The target is a PPOX class putative F420-dependent enzyme from Chloroflexota.

Target sequence: MSLFNPDALALLQKPFIGRMAVVDFDGYPHSVPVWYMLDGDDLVITSFRDTRKVEYLRANPKGSIVVGGEDEVGIGYLIKGEFTVEDDLDWSWQRKITLLYEDPVTAEAHLAEWSQQPAVLIRLHPRKVVKVY

Starting antibody Fv, numbered sequentially along each chain: VH: EVQLQESGPSLVKPSQTLSLTCSVTGDSISNGYWSWIRKFPGNKLEYMGYISFNGDTYYHPSLKSRISITRDTSKNQHYLQLSSVTTEDTATYYCANYALEYWGEGTLVTVSA VL: DIVLTQSPATLSVTPGDSVSLSCRASQSIKKLLHWYQQKSHESPRLLIKYASKLESGIPSRFSGSGSGTDFTLSINSVETEDFGMYFCQQRVSLPLTFGGGTKLEIK

Co-folded model of the target and the binder:
């Protein structure tokens, strides 16, 4: 059973900038722009393993991603749920997501550089989807 | 797992259009970039071009006047058309993702009178 | 177009030998070089990404090195399943280009 209606799926399949929110160690929201991709009913994000958002998620997996609801994207969706973090050992997810947002030449140069550091796949397991505008 | 399969005629006459289909399973062609490559007799490989998730294309400059890559996202297929073929277009044709991690089985197309 | 020159064209070896295959680029491609294996009647198989990163499922006897214009694929203790064609491929600019290949054959 998908939490996404057809309009939400259509929006989420486009390479918009997502706004990821996680809880920092002091209990404040920590919000960052992210590149995302749908994988079935989940949203996936790549990150370097050794970043603050990954540290925060290991302490508290609850958070959200907002997509849309801005100037050129009128209607948006707030997707709440739990994040999991898993290794992206072959950088296959990092490559797949990067190619959605950058031209192939730029993406390849970045991937060659970025693959020198350990990467993780951050997966949002949706629990609630709220229309926003 | 991503799988790709080429299909189409194995024999094409000179001056006709070569038309091939790539069927993709295990991933959506609305994600990423999807490529055509060919291997000539004598083991020479040539990257022919791609179609992207949003329908943009890139074509090898030597083929640009004769090549067309299109897609049907509802069938999860992309297509190669190469017009005005000659015997020099005889090759094994492959489809693959842009990273060239996943290749189809390849299909030999012979151009002969 | 960036030209990749592979040498030798043919390399005849006995199983158990260790070998190195060369790929030279006509201009710097940094580390954006991939290596492929192709056996008879098969599709190309990705072995090495970005000059030195072993693809998942590829035996550890394969390794790659180099940057800039000079690259090497090494096979420690060749096994019978390793015979076939080997291609390098640059990914720094379009069109993507391949080397002419090295045939690894039994002596």
């Amino acid at each position: 059973m998908s939490l996404f209606n057809p309009d939400a799926l259509a929006l989420l399949q486009k390479p918009f900038i997502g706004r990821m929110a996680v809880v920092d160690f002091d209990g404040y929201p920590h919000s960052v722009p992210v590149w995302y991709m749908l994988d079935g009913d989940d949203l996936v994000i790549t990150s370097f393993r050794d970043t603050r958002k990954v540290e925060y998620l290991r302490a508290n997996p609850k958070g959200s991603i907002v997509v849309g609801g801005e100037d050129e994207v009128g209607i948006g969706y707030l997707i709440k749920g739990e994040f999991t973090v898993e290794d992206d050992l072959d950088w296959s997810w990092q490559r797949k997501i990067t190619l959605l947002y950058e031209d192939p030449v730029t993406a390849e140069a970045h991937l060659a550089e970025w693959s020198q550091q350990p990467a993780v796949l951050i997966r949002l397991h949706p629990r609630k989807v709220v229309k926003v505008y | 797992e991503v799988q790709l399969q080429e299909s189409g005629p194995s024999l094409v006459k000179p001056s006709q259009t070569l038309s091939l289909t790539c069927s993709v399973t295990g991933d959506s062609i609305s994600n990423g970039y999807w490529s055509w490559i060919r291997k000539f007799p004598g083991n020479k490989l040539e990257y022919m071009g791609y179609i992207s998730f949003n329908g943009d294309t890139y074509y090898h400059p030597s083929l640009k006047s004769r090549i067309s890559i299109t897609r049907d996202t509802s069938k999860n297929q992309h297509y190669l058309q190469l017009s005005s073929v000659t015997t020099e277009d005889t090759a094994t044709y492959y489809c693959a993702n842009y990273a060239l991690e996943y290749w189809g089985e390849g299909t030999l197309v012979t151009v002969s009178a | 177009d960036i030209v990749l020159t592979q040498s030798p064209a043919t390399l005849s070896v006995t199983p158990g030998d260790s070998v190195s295959l060369s790929c030279r680029a006509s201009q710097s491609i940094k580390k954006l070089l991939h290596w492929y294996q192709q056996k008879s009647h098969e599709s190309p198989r990705l072995l090495i990404k970005y000059a030195s990163k072993l693809e998942s499922g590829i035996p550890s006897r394969f390794s790659g090195s180099g940057s800039g214009t000079d690259f090497t694929l090494s096979i420690n203790s060749v096994e019978t399943e390793d015979f076939g064609m080997y291609f390098c491929q640059q990914r720094v600019s379009l069109p993507l280009t391949f080397g002419g290949g090295t045939k690894l054959e039994i002596k």

Every structure and binding outcome described here is computed rather than measured.

For the first trial, VH A99G, predicted binding is higher than that of the starting design. Ala99 in CDR-H3 rests against target Arg95, whereas glycine hardly reaches it. Elsewhere, VL Tyr50 gains a hydrogen bond to that arginine, and VL Glu55 comes up against target Asp90 despite their like charges. Removing the methyl group may let neighbouring loops settle closer. This variant becomes the working design.

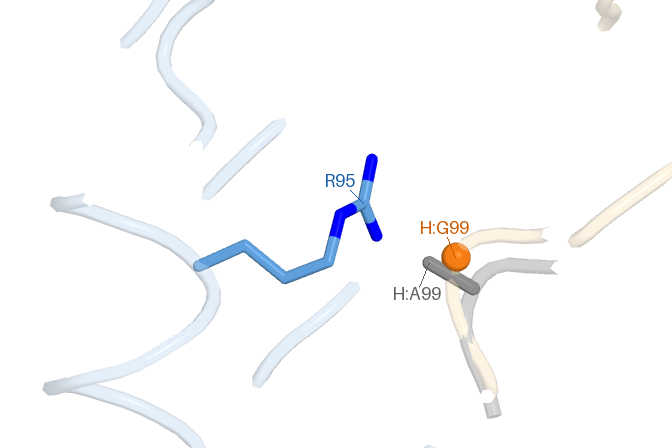
VH A99G beside target Arg95, with the old side chain in gray, the new in orange and the target in blue. The close-ups each come from a single predicted structure, whose polar contacts are dashed; the description keeps to bonds found in a majority of the models.

With VL R91P in place, the target is predicted to be engaged far worse than by the working design. Arg91 in CDR-L3 forms a salt bridge with target Glu108, although it lies near the similarly charged target Arg95. Proline still touches Glu108 but cannot pair with its charge, and VL Lys49 loses its hydrogen bond to the backbone of target Asp90. Arginine stays.

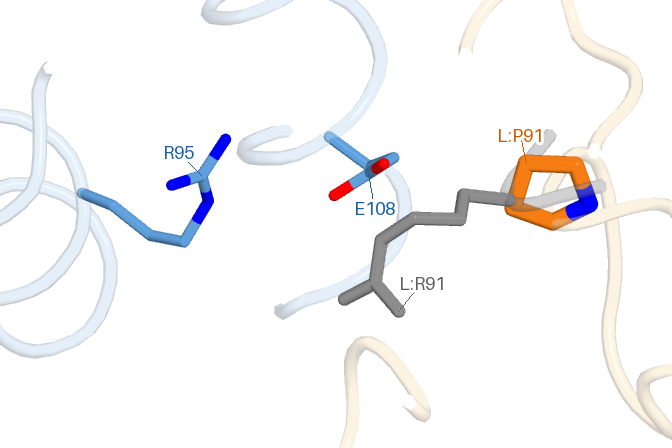
VL R91P with target Arg95 and Glu108.

The triple mutation VL H34K/S56T/R91Y greatly weakens predicted affinity. In the working design, His34 grazes target Arg95 and Glu108, Ser56 hydrogen-bonds to target Asp90, and Arg91 supplies its salt bridge. The variant has no reliable pose, so its contacts are unknown. Loss of the bridge is a plausible cause, but the mutations cannot be separated, and all are dropped.

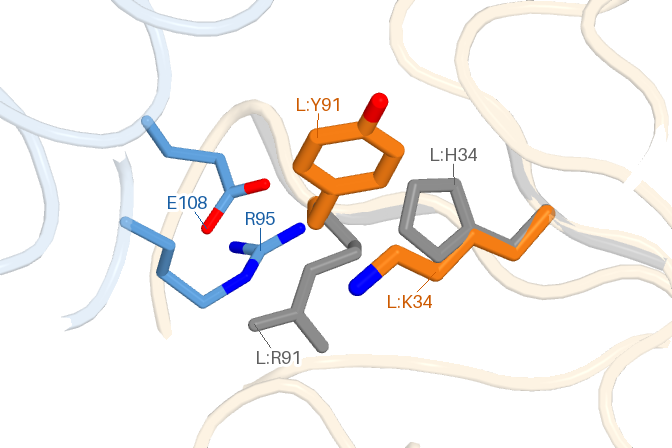
VL R91Y and H34K, laid onto the earlier design's pose, with target Arg95 and Glu108.

The next trial assesses VL L54N, whose modelled binding is on par with that of the working design. Both leucine and asparagine at this CDR-L2 position only brush target Asp90, which may be why polarity matters little. Leucine is retained.

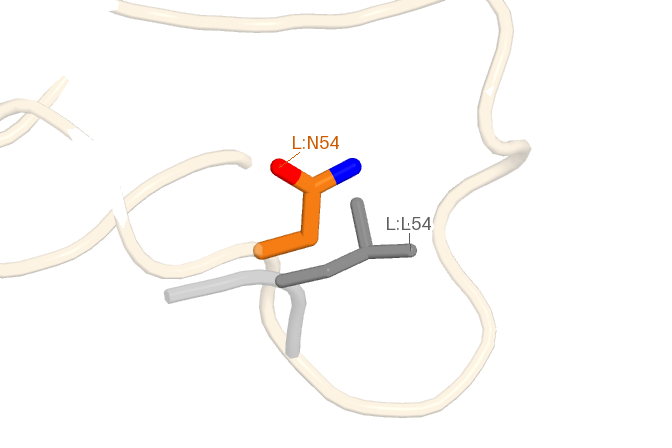
VL L54N, with no target residue near enough to be drawn.

On introducing VH N31Q/Y33E/E101Y, predicted binding goes down sharply. Beforehand, Asn31 in CDR-H1 touches target Met37, Tyr33 lies against target Leu99 and Pro104, and Glu101 in CDR-H3 forms a salt bridge with target Arg95. The variant cannot be placed with confidence. Putting a carboxylate on a nonpolar patch and removing one from an ion pair could each be costly. None of these mutations is kept.

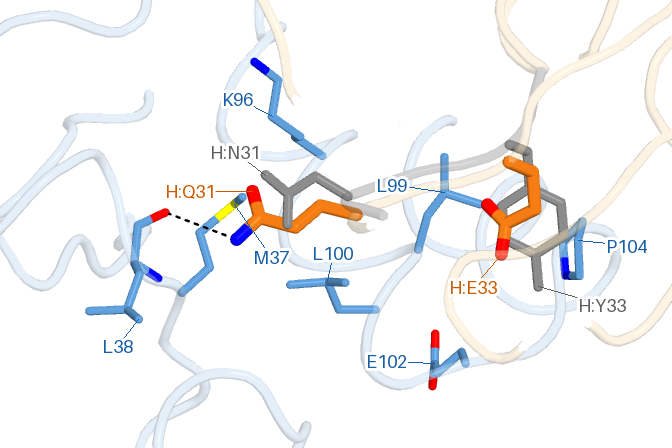
VH Y33E and N31Q among target residues including Met37, Leu99, Leu100 and Pro104.

Variant VL Y50R/K53S/L94I has much lower computed affinity than the working design. Tyr50 in CDR-L2 hydrogen-bonds to target Arg95 and Glu108 and lies along the target helix bearing Glu108, Leu111, Ala112 and Ser115. VL Lys53 skims target Ser115 and Gln116, while VL Leu94 meets target Val105. No dependable pose emerges for the variant, which is discarded. The well-connected tyrosine is a natural suspect, though this trial does not isolate it.

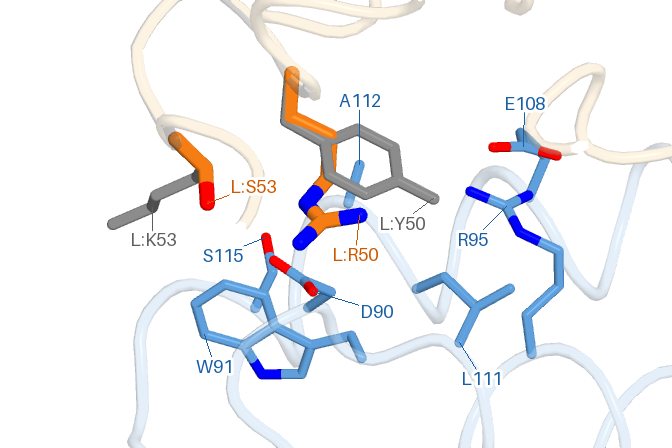
VL Y50R and K53S, laid onto the earlier design's pose, with target residues including Trp91, Arg95, Glu108 and Ser115.

For VH Y50F, predicted binding is steady. This tyrosine, in CDR-H2, leans on target Pro104, and phenylalanine does the same. The hydroxyl appears dispensable, as expected when an aromatic face meets a proline ring. The working design keeps tyrosine.

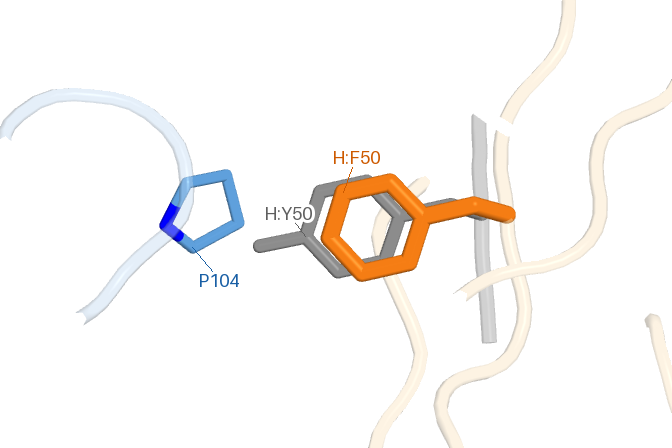
VH Y50F beside target Pro104.

With VL E55S in place, the modelled Fv engages the target about as well as the working design does. Serine relieves the like-charge pairing between this CDR-L2 position and target Asp90, but scarcely touches the aspartate, and VL Ser56 loses a hydrogen bond to it. Benefit and cost may cancel, and the mutation is not adopted.

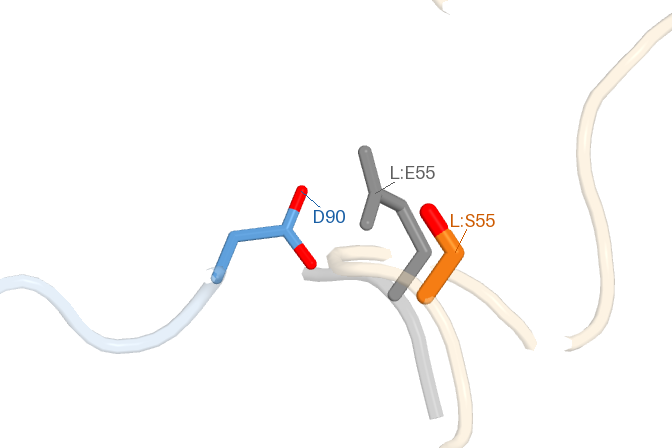
VL E55S beside target Asp90.

The mutation VL R91E severely weakens predicted affinity. Glutamate still contacts target Glu108, but the salt bridge gives way to two adjacent negative charges. New packing elsewhere, including VH Tyr98 against Glu108, does not compensate. Since proline and glutamate both preserve contact and both fare badly, the positive charge is probably what counts. Arg91 remains.

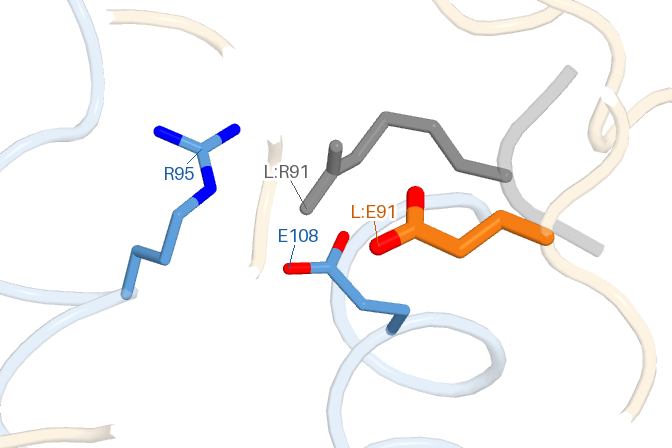
VL R91E with target Arg95 and Glu108.

Next comes VH Y50S, whose computed binding is far weaker than that of the working design. Serine gives up the contact with target Pro104 and finds no lasting substitute, while VL Glu55 and Ser56 lose contacts with target Asp90. Set beside the tolerated phenylalanine, this suggests that the ring's packing surface is the useful feature. Serine is rejected.

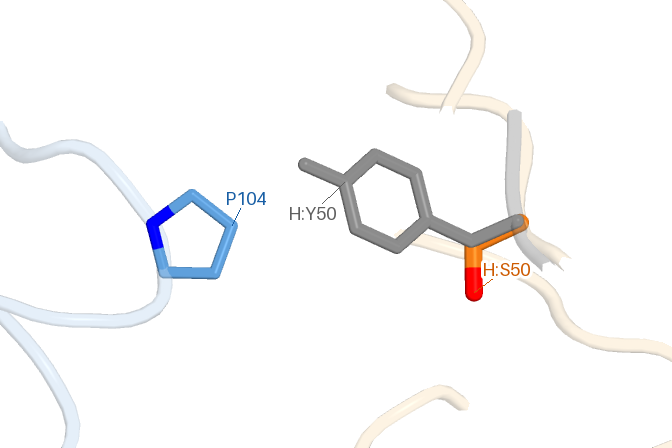
VH Y50S beside target Pro104.

On introducing VL L32F, predicted binding drops steeply. Leu32 in CDR-L1 fits against target Glu108 and Ala112, whereas phenylalanine meets Ala109 and Ala112 in a shifted pose. The salt bridges from VH Asp27 to target Lys96 and from VH Glu101 to target Arg95 both disappear. The ring seems too bulky for this site, displacing the Fv enough to disturb the other chain. Leucine stays.

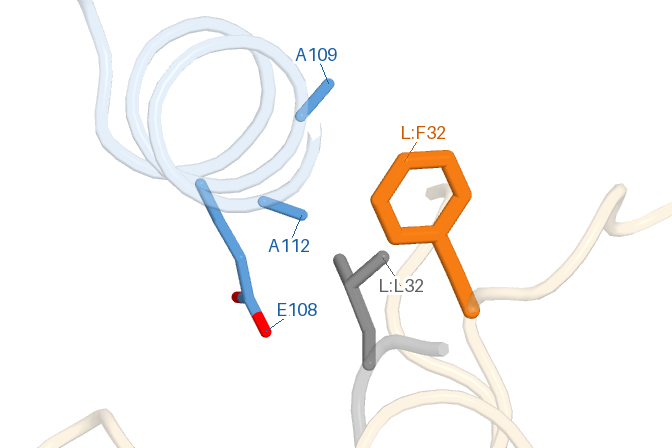
VL L32F with target Glu108, Ala109 and Ala112.

Variant VL Y50R/L54Y/L94D shows greatly decreased predicted affinity relative to the working design. It replaces the tyrosine lying along the target helix, alters peripheral Leu54, and puts a charge where Leu94 meets target Val105. Without a trustworthy pose, the contacts cannot apportion the loss. The set is abandoned.

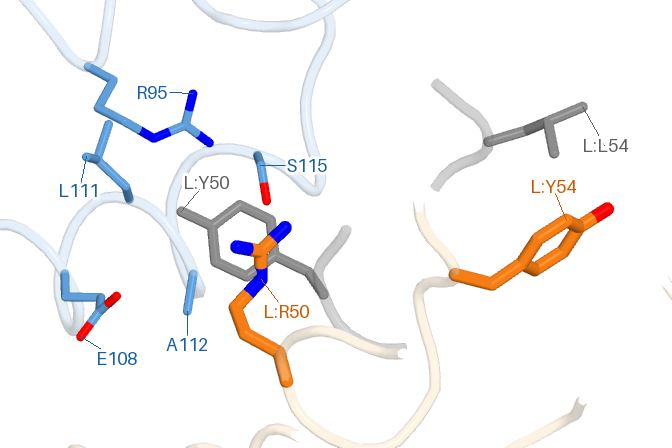
VL Y50R and L54Y with target Arg95, Glu108, Leu111, Ala112 and Ser115.

For VL Y50M, modelled binding is far lower. Methionine loses the tyrosine's hydrogen bonds to target Arg95 and Glu108, and its packing on the helix shrinks to Ala112 alone. This single mutation suggests that a flexible nonpolar chain cannot stand in for a broad ring with a polar tip. Tyrosine is retained.

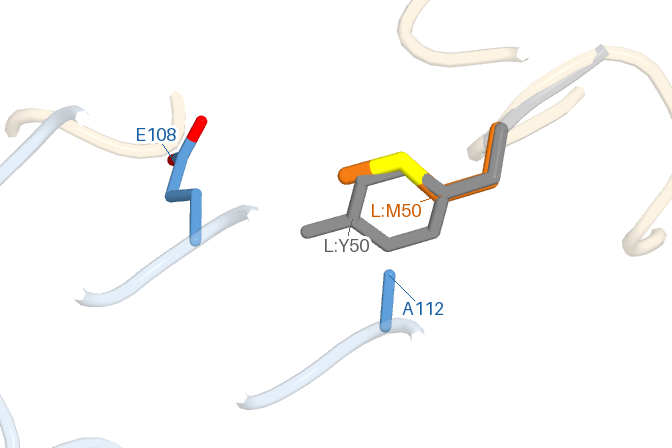
VL Y50M with target Glu108 and Ala112, the old binder laid onto the new pose.

With VL L94W in place, the target is expected to be engaged far worse than by the working design. Leu94 in CDR-L3 makes an aliphatic contact with target Val105. An indole may be too large there, although the variant yields no credible pose to confirm a clash. The mutation is dropped.

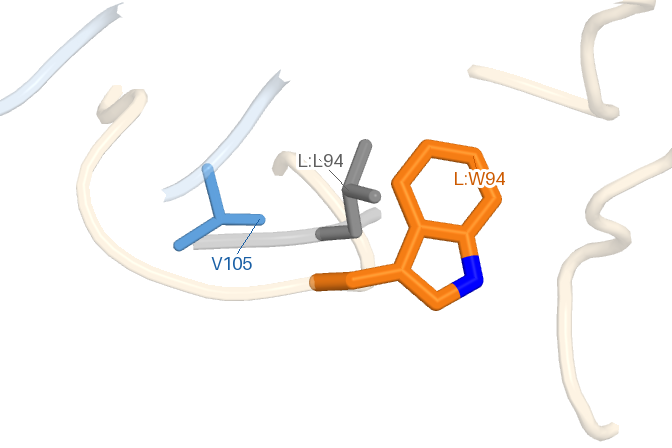
VL L94W beside target Val105.

The mutation VL E55H improves predicted affinity. Where glutamate presses a negative charge against target Asp90, histidine keeps the packing and adds a hydrogen bond. Framework residue VL Lys49 gains a salt bridge to the same aspartate, although VL Ser56 loses a hydrogen bond to it. Serine also removes the charge, without benefit, so the gain probably requires a side chain that reaches and complements Asp90. His55 enters the working design.

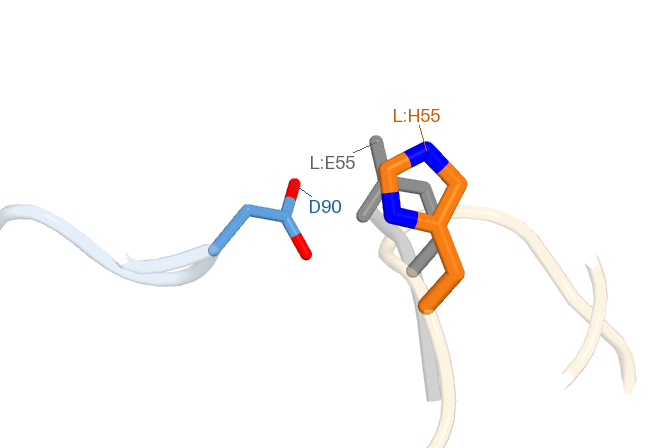
VL E55H beside target Asp90.

The next trial assesses VH G32D, whose predicted binding is stronger than that of the working design. Gly32 in CDR-H1 makes only glancing contact with target Leu100. Aspartate forms a salt bridge with target Arg95 and lies against Lys96, bringing negative charge to a basic patch. This apparently outweighs the loss of the bridge from VL Lys49 to target Asp90 and the hydrogen bond from VL Tyr50 to target Arg95. Asp32 is carried forward.

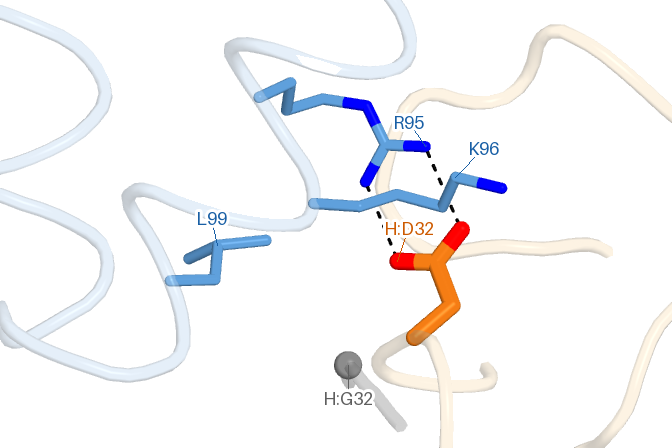
VH G32D with target Arg95, Lys96 and Leu99.

On combining VH N31S/F53M with VL L32I, predicted binding goes up. Phe53 in CDR-H2 covers target Leu99 and Leu100, and methionine extends that coverage to Met37 and Lys96. VH Ser31 largely withdraws, giving up the asparagine's packing against target Met37 and its hydrogen bond to target Asp39. VL Ile32 preserves leucine's contacts with target Glu108 and Ala112. The flexible methionine may use room freed by serine, but no single mutation can be credited. All three are kept.

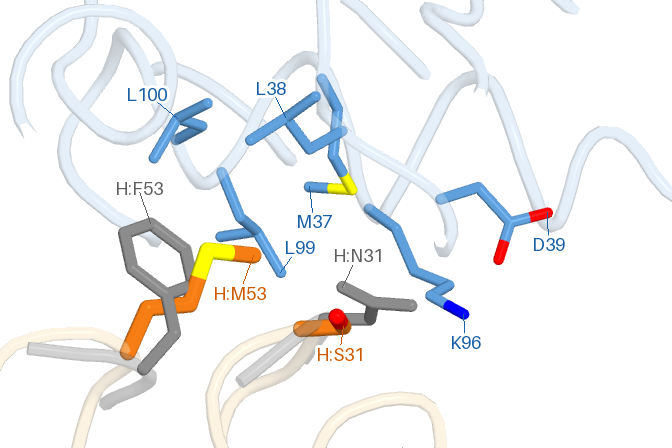
VH F53M and N31S with target Met37, Leu38, Asp39, Lys96, Leu99 and Leu100.

The best design overall carries VH N31S/G32D/F53M/A99G and VL L32I/E55H. It is predicted to bind far better than the starting design, and its interface is modelled with confidence.

Final sequence: VH: EVQLQESGPSLVKPSQTLSLTCSVTGDSISSDYWSWIRKFPGNKLEYMGYISMNGDTYYHPSLKSRISITRDTSKNQHYLQLSSVTTEDTATYYCANYGLEYWGEGTLVTVSA VL: DIVLTQSPATLSVTPGDSVSLSCRASQSIKKILHWYQQKSHESPRLLIKYASKLHSGIPSRFSGSGSGTDFTLSINSVETEDFGMYFCQQRVSLPLTFGGGTKLEIK

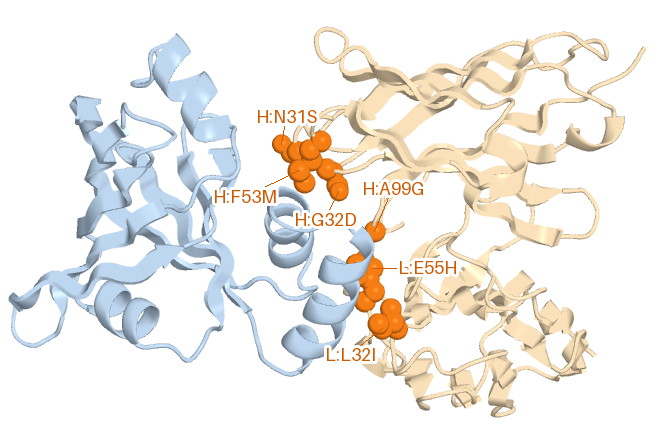
The whole final complex, with the target in pale blue, the binder in pale orange and side chains that differ from the start as orange spheres.

Against this target, the predictions favor a complementary partner for each charged site. Target Arg95 and Lys96 take acidic side chains, supplied by VH Asp27, Asp32 and Glu101, with glycine preferred to alanine at nearby VH position 99. Target Glu108 takes the positive charge of VL Arg91 and the hydroxyl of VL Tyr50, whose ring also covers the adjoining helix. Target Asp90 takes hydrogen bonds from VL His55 and Ser56, and from VL Lys49 at its backbone.

The nonpolar contacts favor a match in size and shape: an aromatic ring at VH position 50 for target Pro104, leucine or isoleucine at VL position 32 for target Ala112, and leucine at VL position 94 for target Val105. VH Tyr33 and Met53 cover the patch around target Leu99, though neither is tested alone. The predictions disfavor large aromatics at VL positions 32 and 94, loss of the ring at position 50 of either chain, and removal or reversal of the charge facing target Glu108.